Mutating a minibinder against archaeal translation initiation factor 1A

The target was translation initiation factor 1A from Archaea, with this sequence: MTDPSKRKPESNGGDAEGEIIRVRLPNKRNREMFGSAELMLGANHIRIRCFDGVTRTGRIKGKIKKKVWIREGDVLIVVPWSFQDEKCDIIYRYTRPQVEWLRKNRYL

The starting design was an 80-residue minibinder: GDEDEFDFTPEERARNRRLARAFLRLVRRRGIGAMTRAEARALFAQFVRGRDDLDNDSLIVAFRRAIRALRRAGLFREDQ

Predicted starting complex, target first:
């Protein structure tokens, strides 16, 4: 079991198979996409610029509500709602080292 | 079934069933004939507009139930 908070992307050497940690990517088959937190709207609502170009109101989904602190500029994985496309669920928050890894590898 | 994929309480399951039945009643009241999935989806989206008390999982399951109800009622066209 690997604790993501202990990883430093730029220094990790990443070549050893037992130490290779893959940063979670959005699964398009599950309608997941990247999003960037733009503005805290109050309570549990966050304005998110999604990477499909649409700005949506996001809600933190399920059991992660109390574990996740989202700040402006955070990179997220989101899922648009099926019948209200102006809303999305937030299902994952990247750490800053993970965002740097994503940028270095041209995912962002 | 569809509810096995989500952690709904019994009350939430009952609500999802009620939503599907209410949608079928709307379709019948308007005299709408058989619909494709795309047409039913568009109407269902209007039907649940403004329901801020629901979450996405509930809407997904209620819509799946609504499609099954439309099929049983002869109000669904198997198209694309």
């Amino acid at each position: 079991m690997t604790d993501p908070s202990k990883r430093k992307p730029e220094s990790n050497g990443g070549d050893a198979e037992g130490e290779i940690i893959r940063v979670r990517l959005p699964n398009k088959r599950n309608r997941e996409m990247f999003g960037s937190a733009e503005l805290m709207l109050g309570a549990n609502h966050i304005r998110i610029r999604c990477f499909d170009g649409v700005t949506r109101t996001g809600r933190i989904k399920g059991k992660i509500k109390k574990k996740v602190w989202i700040r402006e500029g955070d990179v997220l994985i989101v899922v648009p709602w099926s019948f209200q496309d102006e809303k999305c669920d937030i299902i994952y928050r990247y750490t800053r080292p993970q965002v740097e890894w994503l940028r270095k590898n041209r995912y962002l | 079934g569809d509810e096995d994929e989500f952690d709904f309480t019994p009350e939430e399951r009952a609500r999802n069933r009620r939503l599907a039945r209410a949608f079928l009643r709307l379709v019948r009241r308007r005299g709408i004939g058989a619909m494709t999935r795309a047409e039913a989806r568009a109407l269902f989206a209007q039907f649940v507009r403004g329901r801020d008390d629901l979450d996405n999982d509930s809407l997904i399951v209620a819509f799946r139930r609504a499609i099954r109800a439309l099929r049983r009622a002869g109000l669904f066209r198997e198209d694309q």

All structures and effects described here were computed, and none has been confirmed by experiment.

In step 1, the R41I+L59Y+F63V variant was thought to leave the binder far less able to bind the target. In the starting design, the binder's Arg41 on helix 2 and Leu59 and Phe63 on helix 3 all lay against the target's Phe83. Arg41 also hydrogen bonded to the backbone of target Ser82, and Leu59 touched target Trp81. The variant could not be placed reliably, perhaps because three side chains around one aromatic ring had changed shape at once.

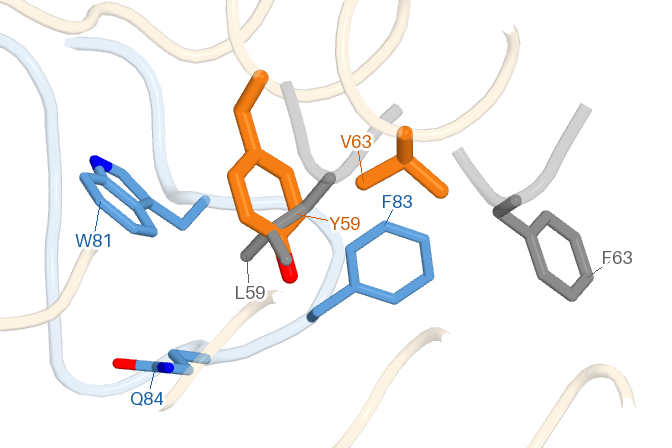
L59Y+F63V near the target's Trp81, Phe83 and Gln84, with old side chains in gray, new ones in orange and target residues in blue. These views use one predicted model apiece and draw its polar contacts as dashes; the description keeps to bonds found in a majority of the models.

In step 2, L54W+I60H+F63W, when placed in the starting design, shifted predicted binding unfavorably. The binder's Leu54, in the loop before helix 3, and Ile60, within that helix, had only grazed the target. Trp54 now made a backbone hydrogen bond to target Arg59, His60 bonded to target Ser82, and Trp63 stayed against target Phe83. These apparent gains did not explain the loss.

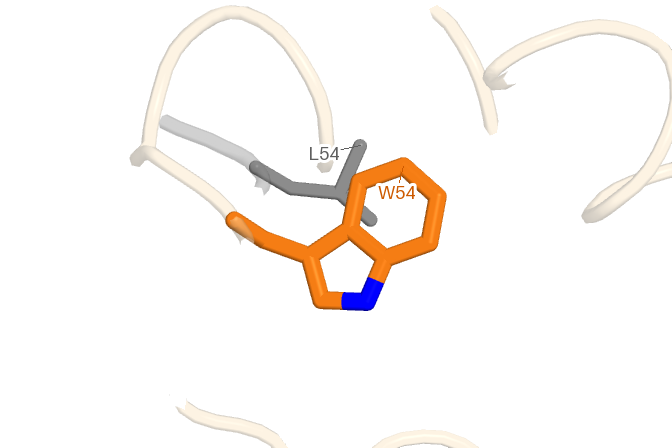
L54W, with no target residue near enough to be drawn.

In step 3, R41M+D52L+L54K was expected to weaken binding. The binder's Met41 still rested on target Phe83 but lacked arginine's hydrogen bond to target Ser82. In the binder's loop, replacing Asp52 with leucine removed a salt bridge to target Lys87, while Lys54 gained a backbone hydrogen bond to target Arg59. Losing an acid and adding a base probably suited this positively charged patch poorly.

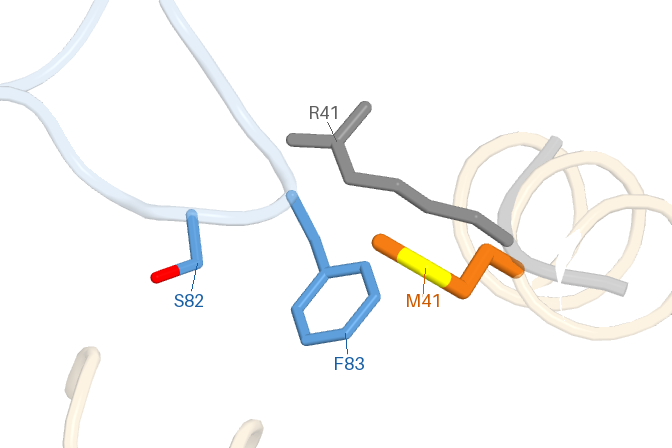
R41M beside the target's Ser82 and Phe83.

In step 4, predicted binding strength for the A45V+N56W+D57Q variant seemed far lower than for the running best, still the starting design. There, the binder's Asn56 on helix 3 lay against target Trp81 and hydrogen bonded to the backbone of target Ser82. Its neighbor Asp57 paired with target Lys61, and Ala45 on helix 2 touched target Phe83. No dependable complex emerged. Tryptophan may have been too bulky for the asparagine's place, and glutamine has no charge for a salt bridge.

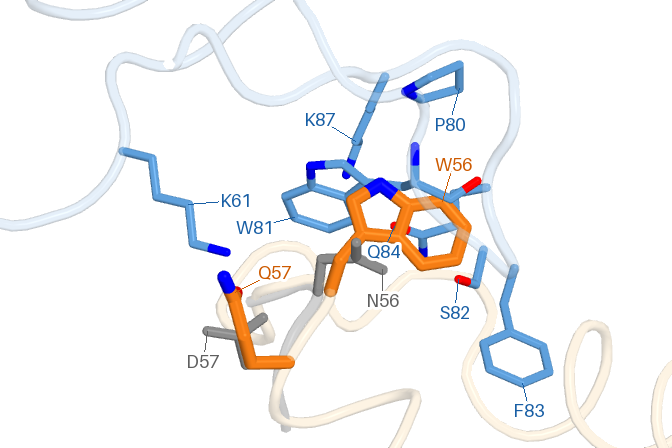
N56W+D57Q laid onto the earlier design's pose, with target residues including Lys61, Trp81 and Ser82.

In step 5, the D2L+R41K+L59Q variant was predicted to leave the binder better able to bind the target, and it became the running best. The binder's Gln59 kept leucine's contacts with target Trp81 and Phe83 and added a hydrogen bond to target Gln84. Binder Lys41 stayed on Phe83 but gave up the bond to target Ser82, and position 2 had no lasting contact before or after. Glutamine can lay its methylenes against a ring while its amide bonds, a plausible source of the gain, though no mutation was tested alone.

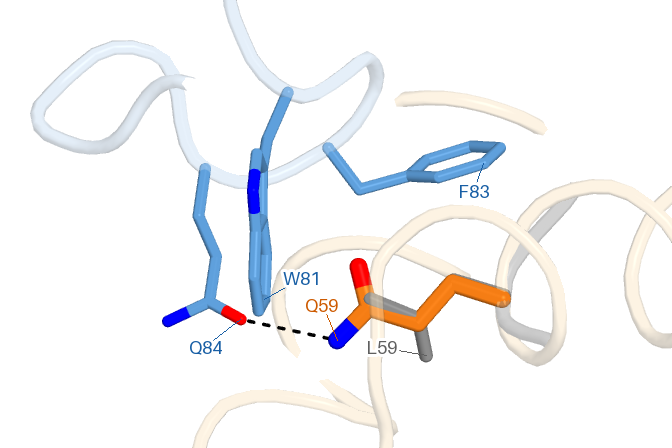
L59Q among the target's Trp81, Phe83 and Gln84.

In step 6, L54I+N56Y+D57Y, when placed in the new running best, shifted modelled binding sharply for the worse. The binder's Leu54 had only brushed target Trp81, whereas Asn56 and Asp57 had supplied the hydrogen bond to target Ser82 and the salt bridge to target Lys61. The variant had no trustworthy placement, suggesting that two large rings could not stand in for these short polar side chains.

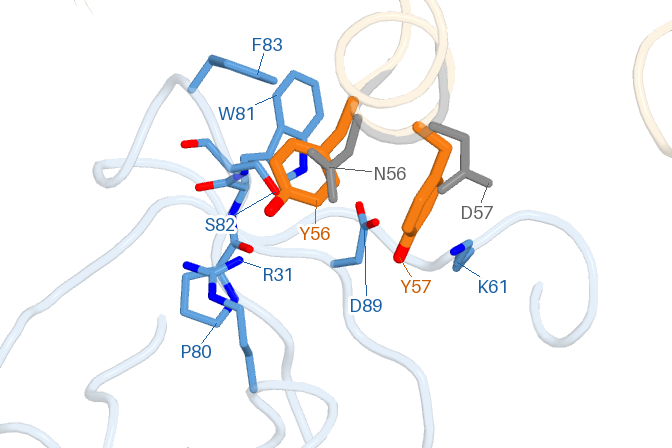
N56Y+D57Y superimposed on the earlier design's pose, with target residues including Lys61, Trp81, Ser82 and Asp89.

In step 7, K41R+Q59L+R77L was expected to weaken binding. The binder's Arg41 recovered its bond to target Ser82, and its Val48 regained a backbone bond to target Gln84, but Leu59 lost the amide that had bonded to Gln84. Binder position 77 had no steady contact either way. Undoing two mutations from step 5 while keeping Leu2 suggested that this pair had mattered more than D2L.

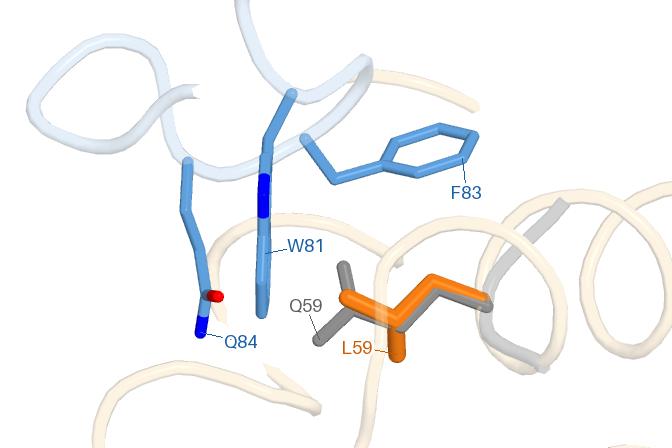
Q59L with the target's Trp81, Phe83 and Gln84.

In step 8, computed binding strength for the L54R+D55F+N56Y variant appeared much lower than for the running best. The binder's loop residues Leu54 and Asp55 had barely reached target Trp81, so Asn56, which met both that ring and the target backbone, had the most to lose. The complex was too uncertain to show what the larger replacements did.

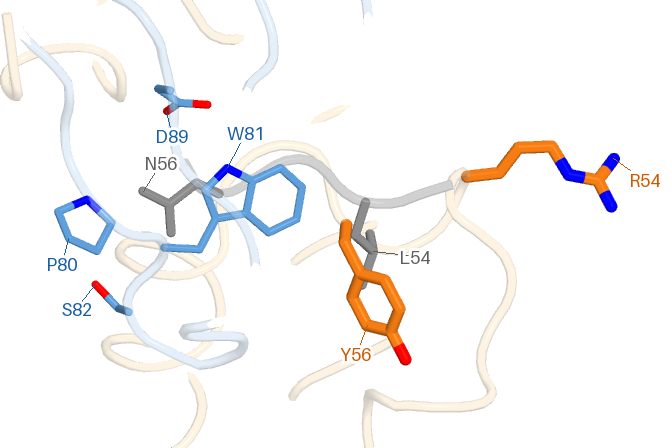
L54R+N56Y laid onto the earlier design's pose, by the target's Pro80, Trp81, Ser82 and Asp89.

In step 9, the R49V+Q59V+F63M variant was predicted to leave the binder much less able to bind. Its position on the target was unresolved. The binder's loop residue Arg49 had held no steady contact, but Gln59 and Phe63 had both met target Phe83. Valine is shorter than glutamine and lacks its amide, and methionine lacks a flat ring, so the fit around Phe83 may have loosened.

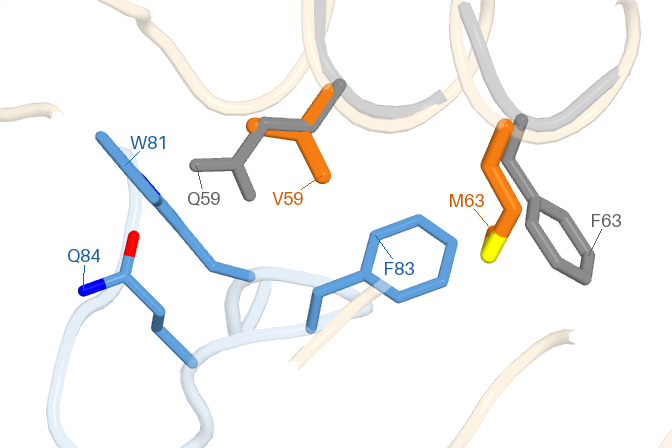
Q59V+F63M overlaid on the earlier design's pose, with the target's Trp81, Phe83 and Gln84.

In step 10, placing D55A+N56S+F63Q in the running best gave a large unfavorable shift in predicted binding, with no reliable complex. The binder's Asp55 had made little contact. Serine at binder position 56 may have been too short to cover target Trp81 while reaching target Ser82, and Gln63 put a polar group where a ring had met target Phe83.

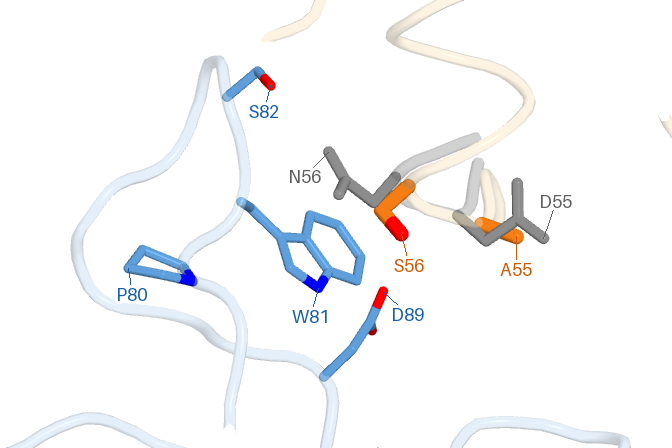
D55A+N56S laid onto the earlier design's pose, near the target's Pro80, Trp81, Ser82 and Asp89.

In step 11, F44M+Q59N+F63I was expected to weaken binding greatly. The binder's Phe44 on helix 2, Gln59 and Phe63 had all pressed on target Phe83. The new contacts could not be established, but removing two rings and shortening the amide side chain by a methylene probably left that target residue poorly enclosed.

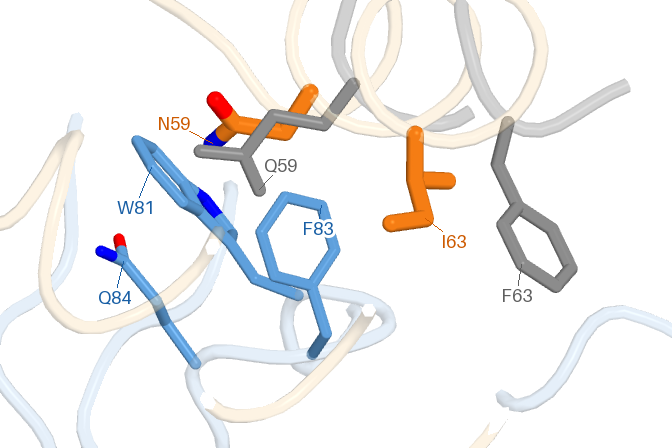
Q59N+F63I beside the target's Trp81, Phe83 and Gln84.

In step 12, modelled binding strength for the K41R+N56P+Q59L variant seemed far below that of the running best, and no convincing pose was found. The binder's Arg41 and Leu59 had allowed a defined complex in step 7, which cast suspicion on Pro56. Proline constrains the backbone and has no side-chain amide to offer target Ser82.

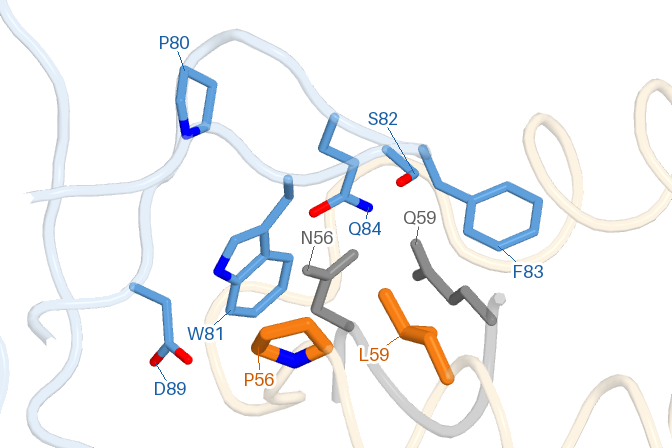
N56P+Q59L with target residues including Trp81, Ser82, Phe83 and Gln84.

In step 13, the K41H+D55M+N56W variant was thought to leave the binder far less able to bind the target. Its placement was again uncertain. Histidine has less reach than the binder's Lys41, which had lain on target Phe83, and Met55 replaced a marginal contact. As in step 4, the binder's Trp56 may have crowded target Trp81.

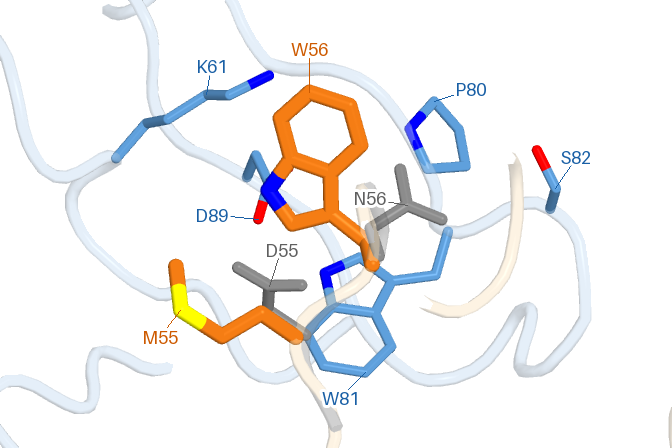
D55M+N56W superimposed on the earlier design's pose, with target residues including Lys61, Trp81 and Ser82.

In step 14, K41R+A45S+Q59L, when placed in the running best, moved predicted binding unfavorably. As in step 7, the binder's Arg41 bonded to target Ser82 and its Val48 backbone to target Gln84, while Leu59 lost glutamine's hydrogen bond. Binder Ser45 only skimmed target Phe83, where alanine had made firmer contact. The recovered bonds apparently did not offset these losses.

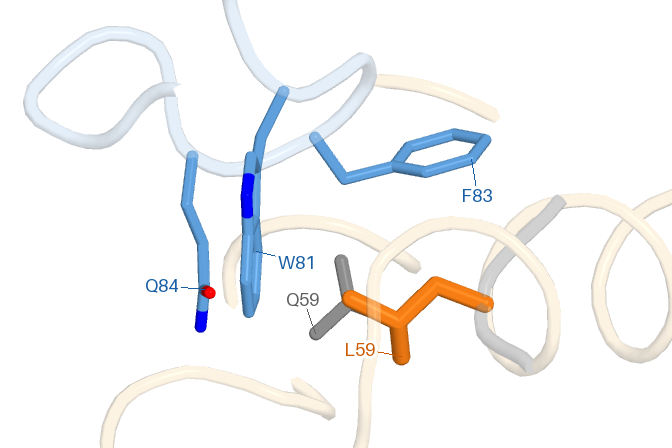
Q59L next to the target's Trp81, Phe83 and Gln84.

In step 15, K41R+N56H+Q59L was expected to weaken binding severely. The binder's Arg41 and Leu59 behaved as in step 14. Its His56 kept asparagine's contacts and added hydrogen bonds to target Ser82 and Asp89, and its Leu54 gained a backbone bond to target Arg59. The contacts did not account for so large a drop, although the milder losses in steps 7 and 14 pointed toward His56.

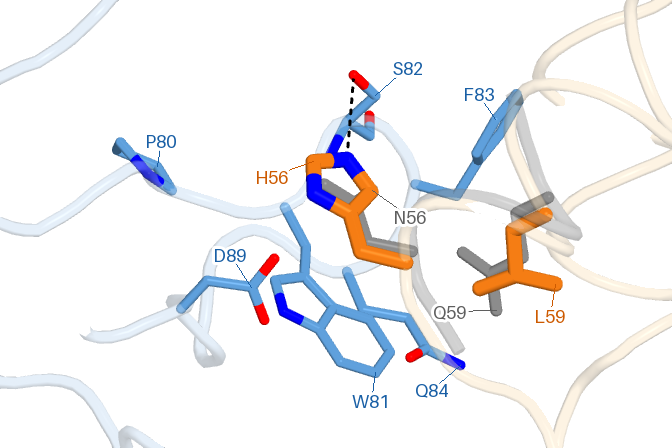
N56H+Q59L among target residues including Trp81, Ser82, Gln84 and Asp89.

In step 16, predicted binding strength for the N56D+Q59R+I60H variant seemed lower than for the running best. The binder sat differently on the target. Its Asp56 left target Trp81 and Ser82 to bond with Gln84 and form a salt bridge with Lys87. Binder Arg59 retained only the contact with target Phe83, while His60 lay against and bonded to target Trp81 and Asp89. This new network apparently did not match the one it replaced.

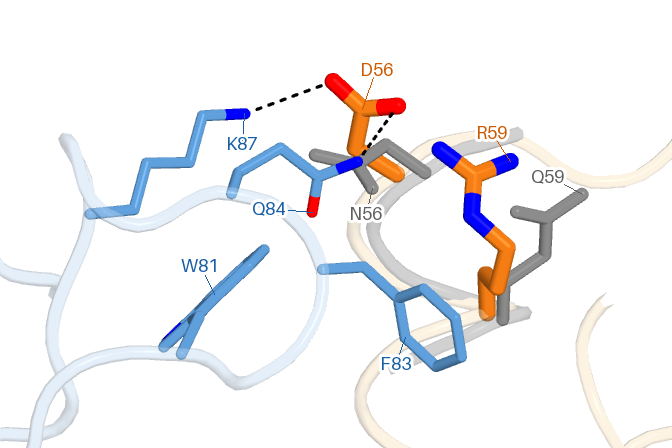
N56D+Q59R, with the old binder laid onto the new pose, near the target's Trp81, Phe83, Gln84 and Lys87.

In step 17, the A45S+R49N+D57N variant was predicted to leave the binder less able to bind. This time the binder's Ser45 rested on target Phe83 and bonded to its backbone, while Asn49 brushed target Gln84. Neutral Asn57 removed a like-charge approach to target Asp89 but also the salt bridge to target Lys61, and the lost attraction may have counted for more.

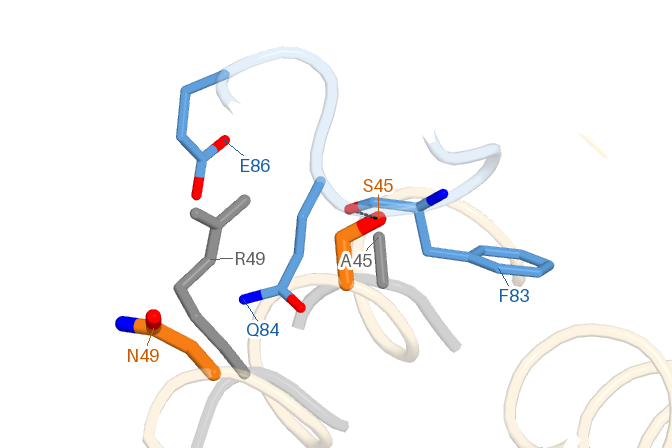
A45S+R49N by the target's Phe83, Gln84 and Glu86.

In step 18, L26F+I32V+Q46E, when placed in the running best, shifted predicted binding favorably, and all three mutations were carried forward. These binder positions, in helix 1, the following loop and helix 2, had no steady target contact before or after. Elsewhere, the binder's Val48 settled against target Gln84, its Val48 and Arg51 gained backbone hydrogen bonds to that residue, and its Ala45 eased off target Phe83. The mutations may have acted indirectly, by adjusting how helix 2 and the loop after it were presented.

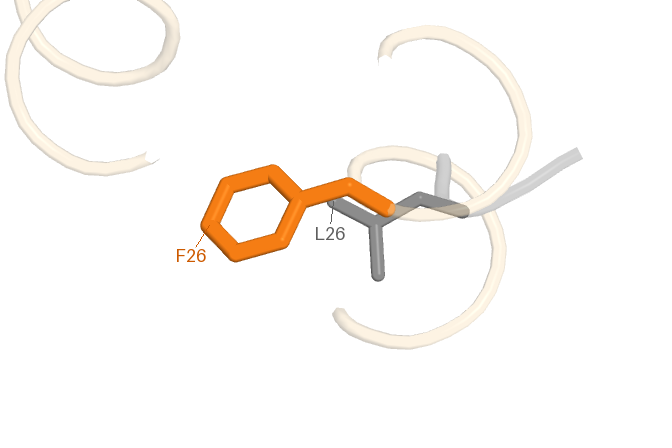
L26F, with no target residue close enough to appear.

In step 19, A45G+R51N+I60R was expected to weaken binding. The binder's Arg51 had made backbone hydrogen bonds to target Gln84 and Lys87. Asn51 held neither, and binder Val48 also lost its bond to Gln84. Binder Arg60 gained contact with target Ser82 and Phe83, apparently too little to compensate. Gly45, like alanine, hardly touched the target but may have made helix 2 less stable.

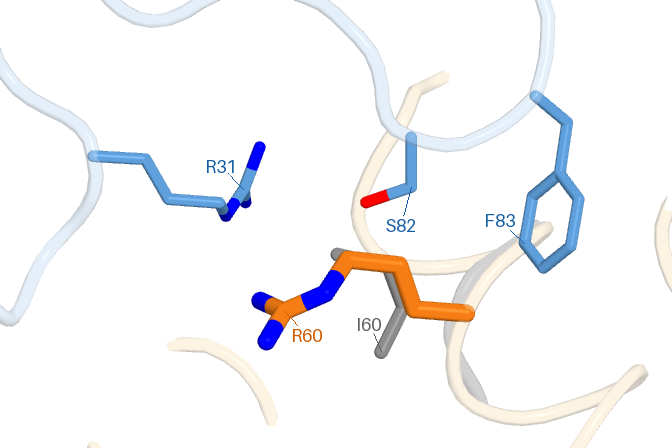
I60R with the target's Arg31, Ser82 and Phe83.

The best design overall came from step 18, carried D2L+L26F+I32V+R41K+Q46E+L59Q, and was predicted to bind far better than the start, with a confidently modelled interface: GLEDEFDFTPEERARNRRLARAFLRFVRRRGVGAMTRAEAKALFAEFVRGRDDLDNDSQIVAFRRAIRALRRAGLFREDQ

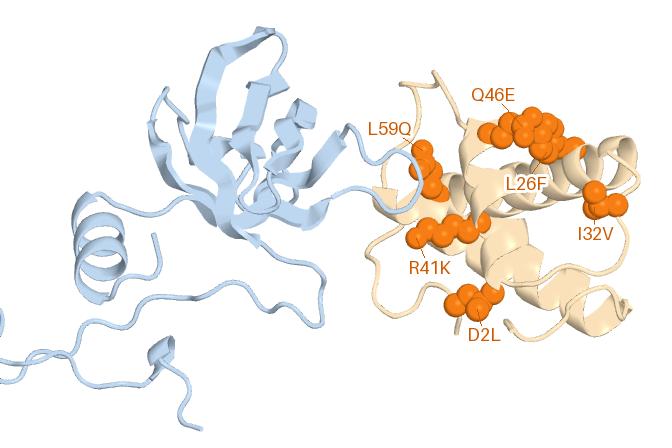
The whole final complex, with the target in pale blue, the binder in pale orange and side chains that differ from the start as orange spheres.

The predictions favored a binder that enclosed the target's loop from Trp81 to Gln84. Around target Phe83, they favored aromatic rings at binder positions 44 and 63, the long chain of Lys41, and Gln59, which also reached target Trp81 and Gln84. At binder position 56 they favored asparagine, a compact amide that lay on Trp81 and bonded to the backbone of target Ser82. At the rim, they favored backbone hydrogen bonds from the binder's Val48 and Arg51, and acids facing the target's basic residues: Asp52 opposite Arg59 and Lys87, and Asp57 opposite Lys61.

The predictions disfavored every variant that replaced the binder's Asn56, Phe63 or Phe44, or removed the charge from Asp52 or Asp57, although those mutations always came with others. They also argued against trading these contacts for extra hydrogen bonds, since several variants gained bonds and still fared worse.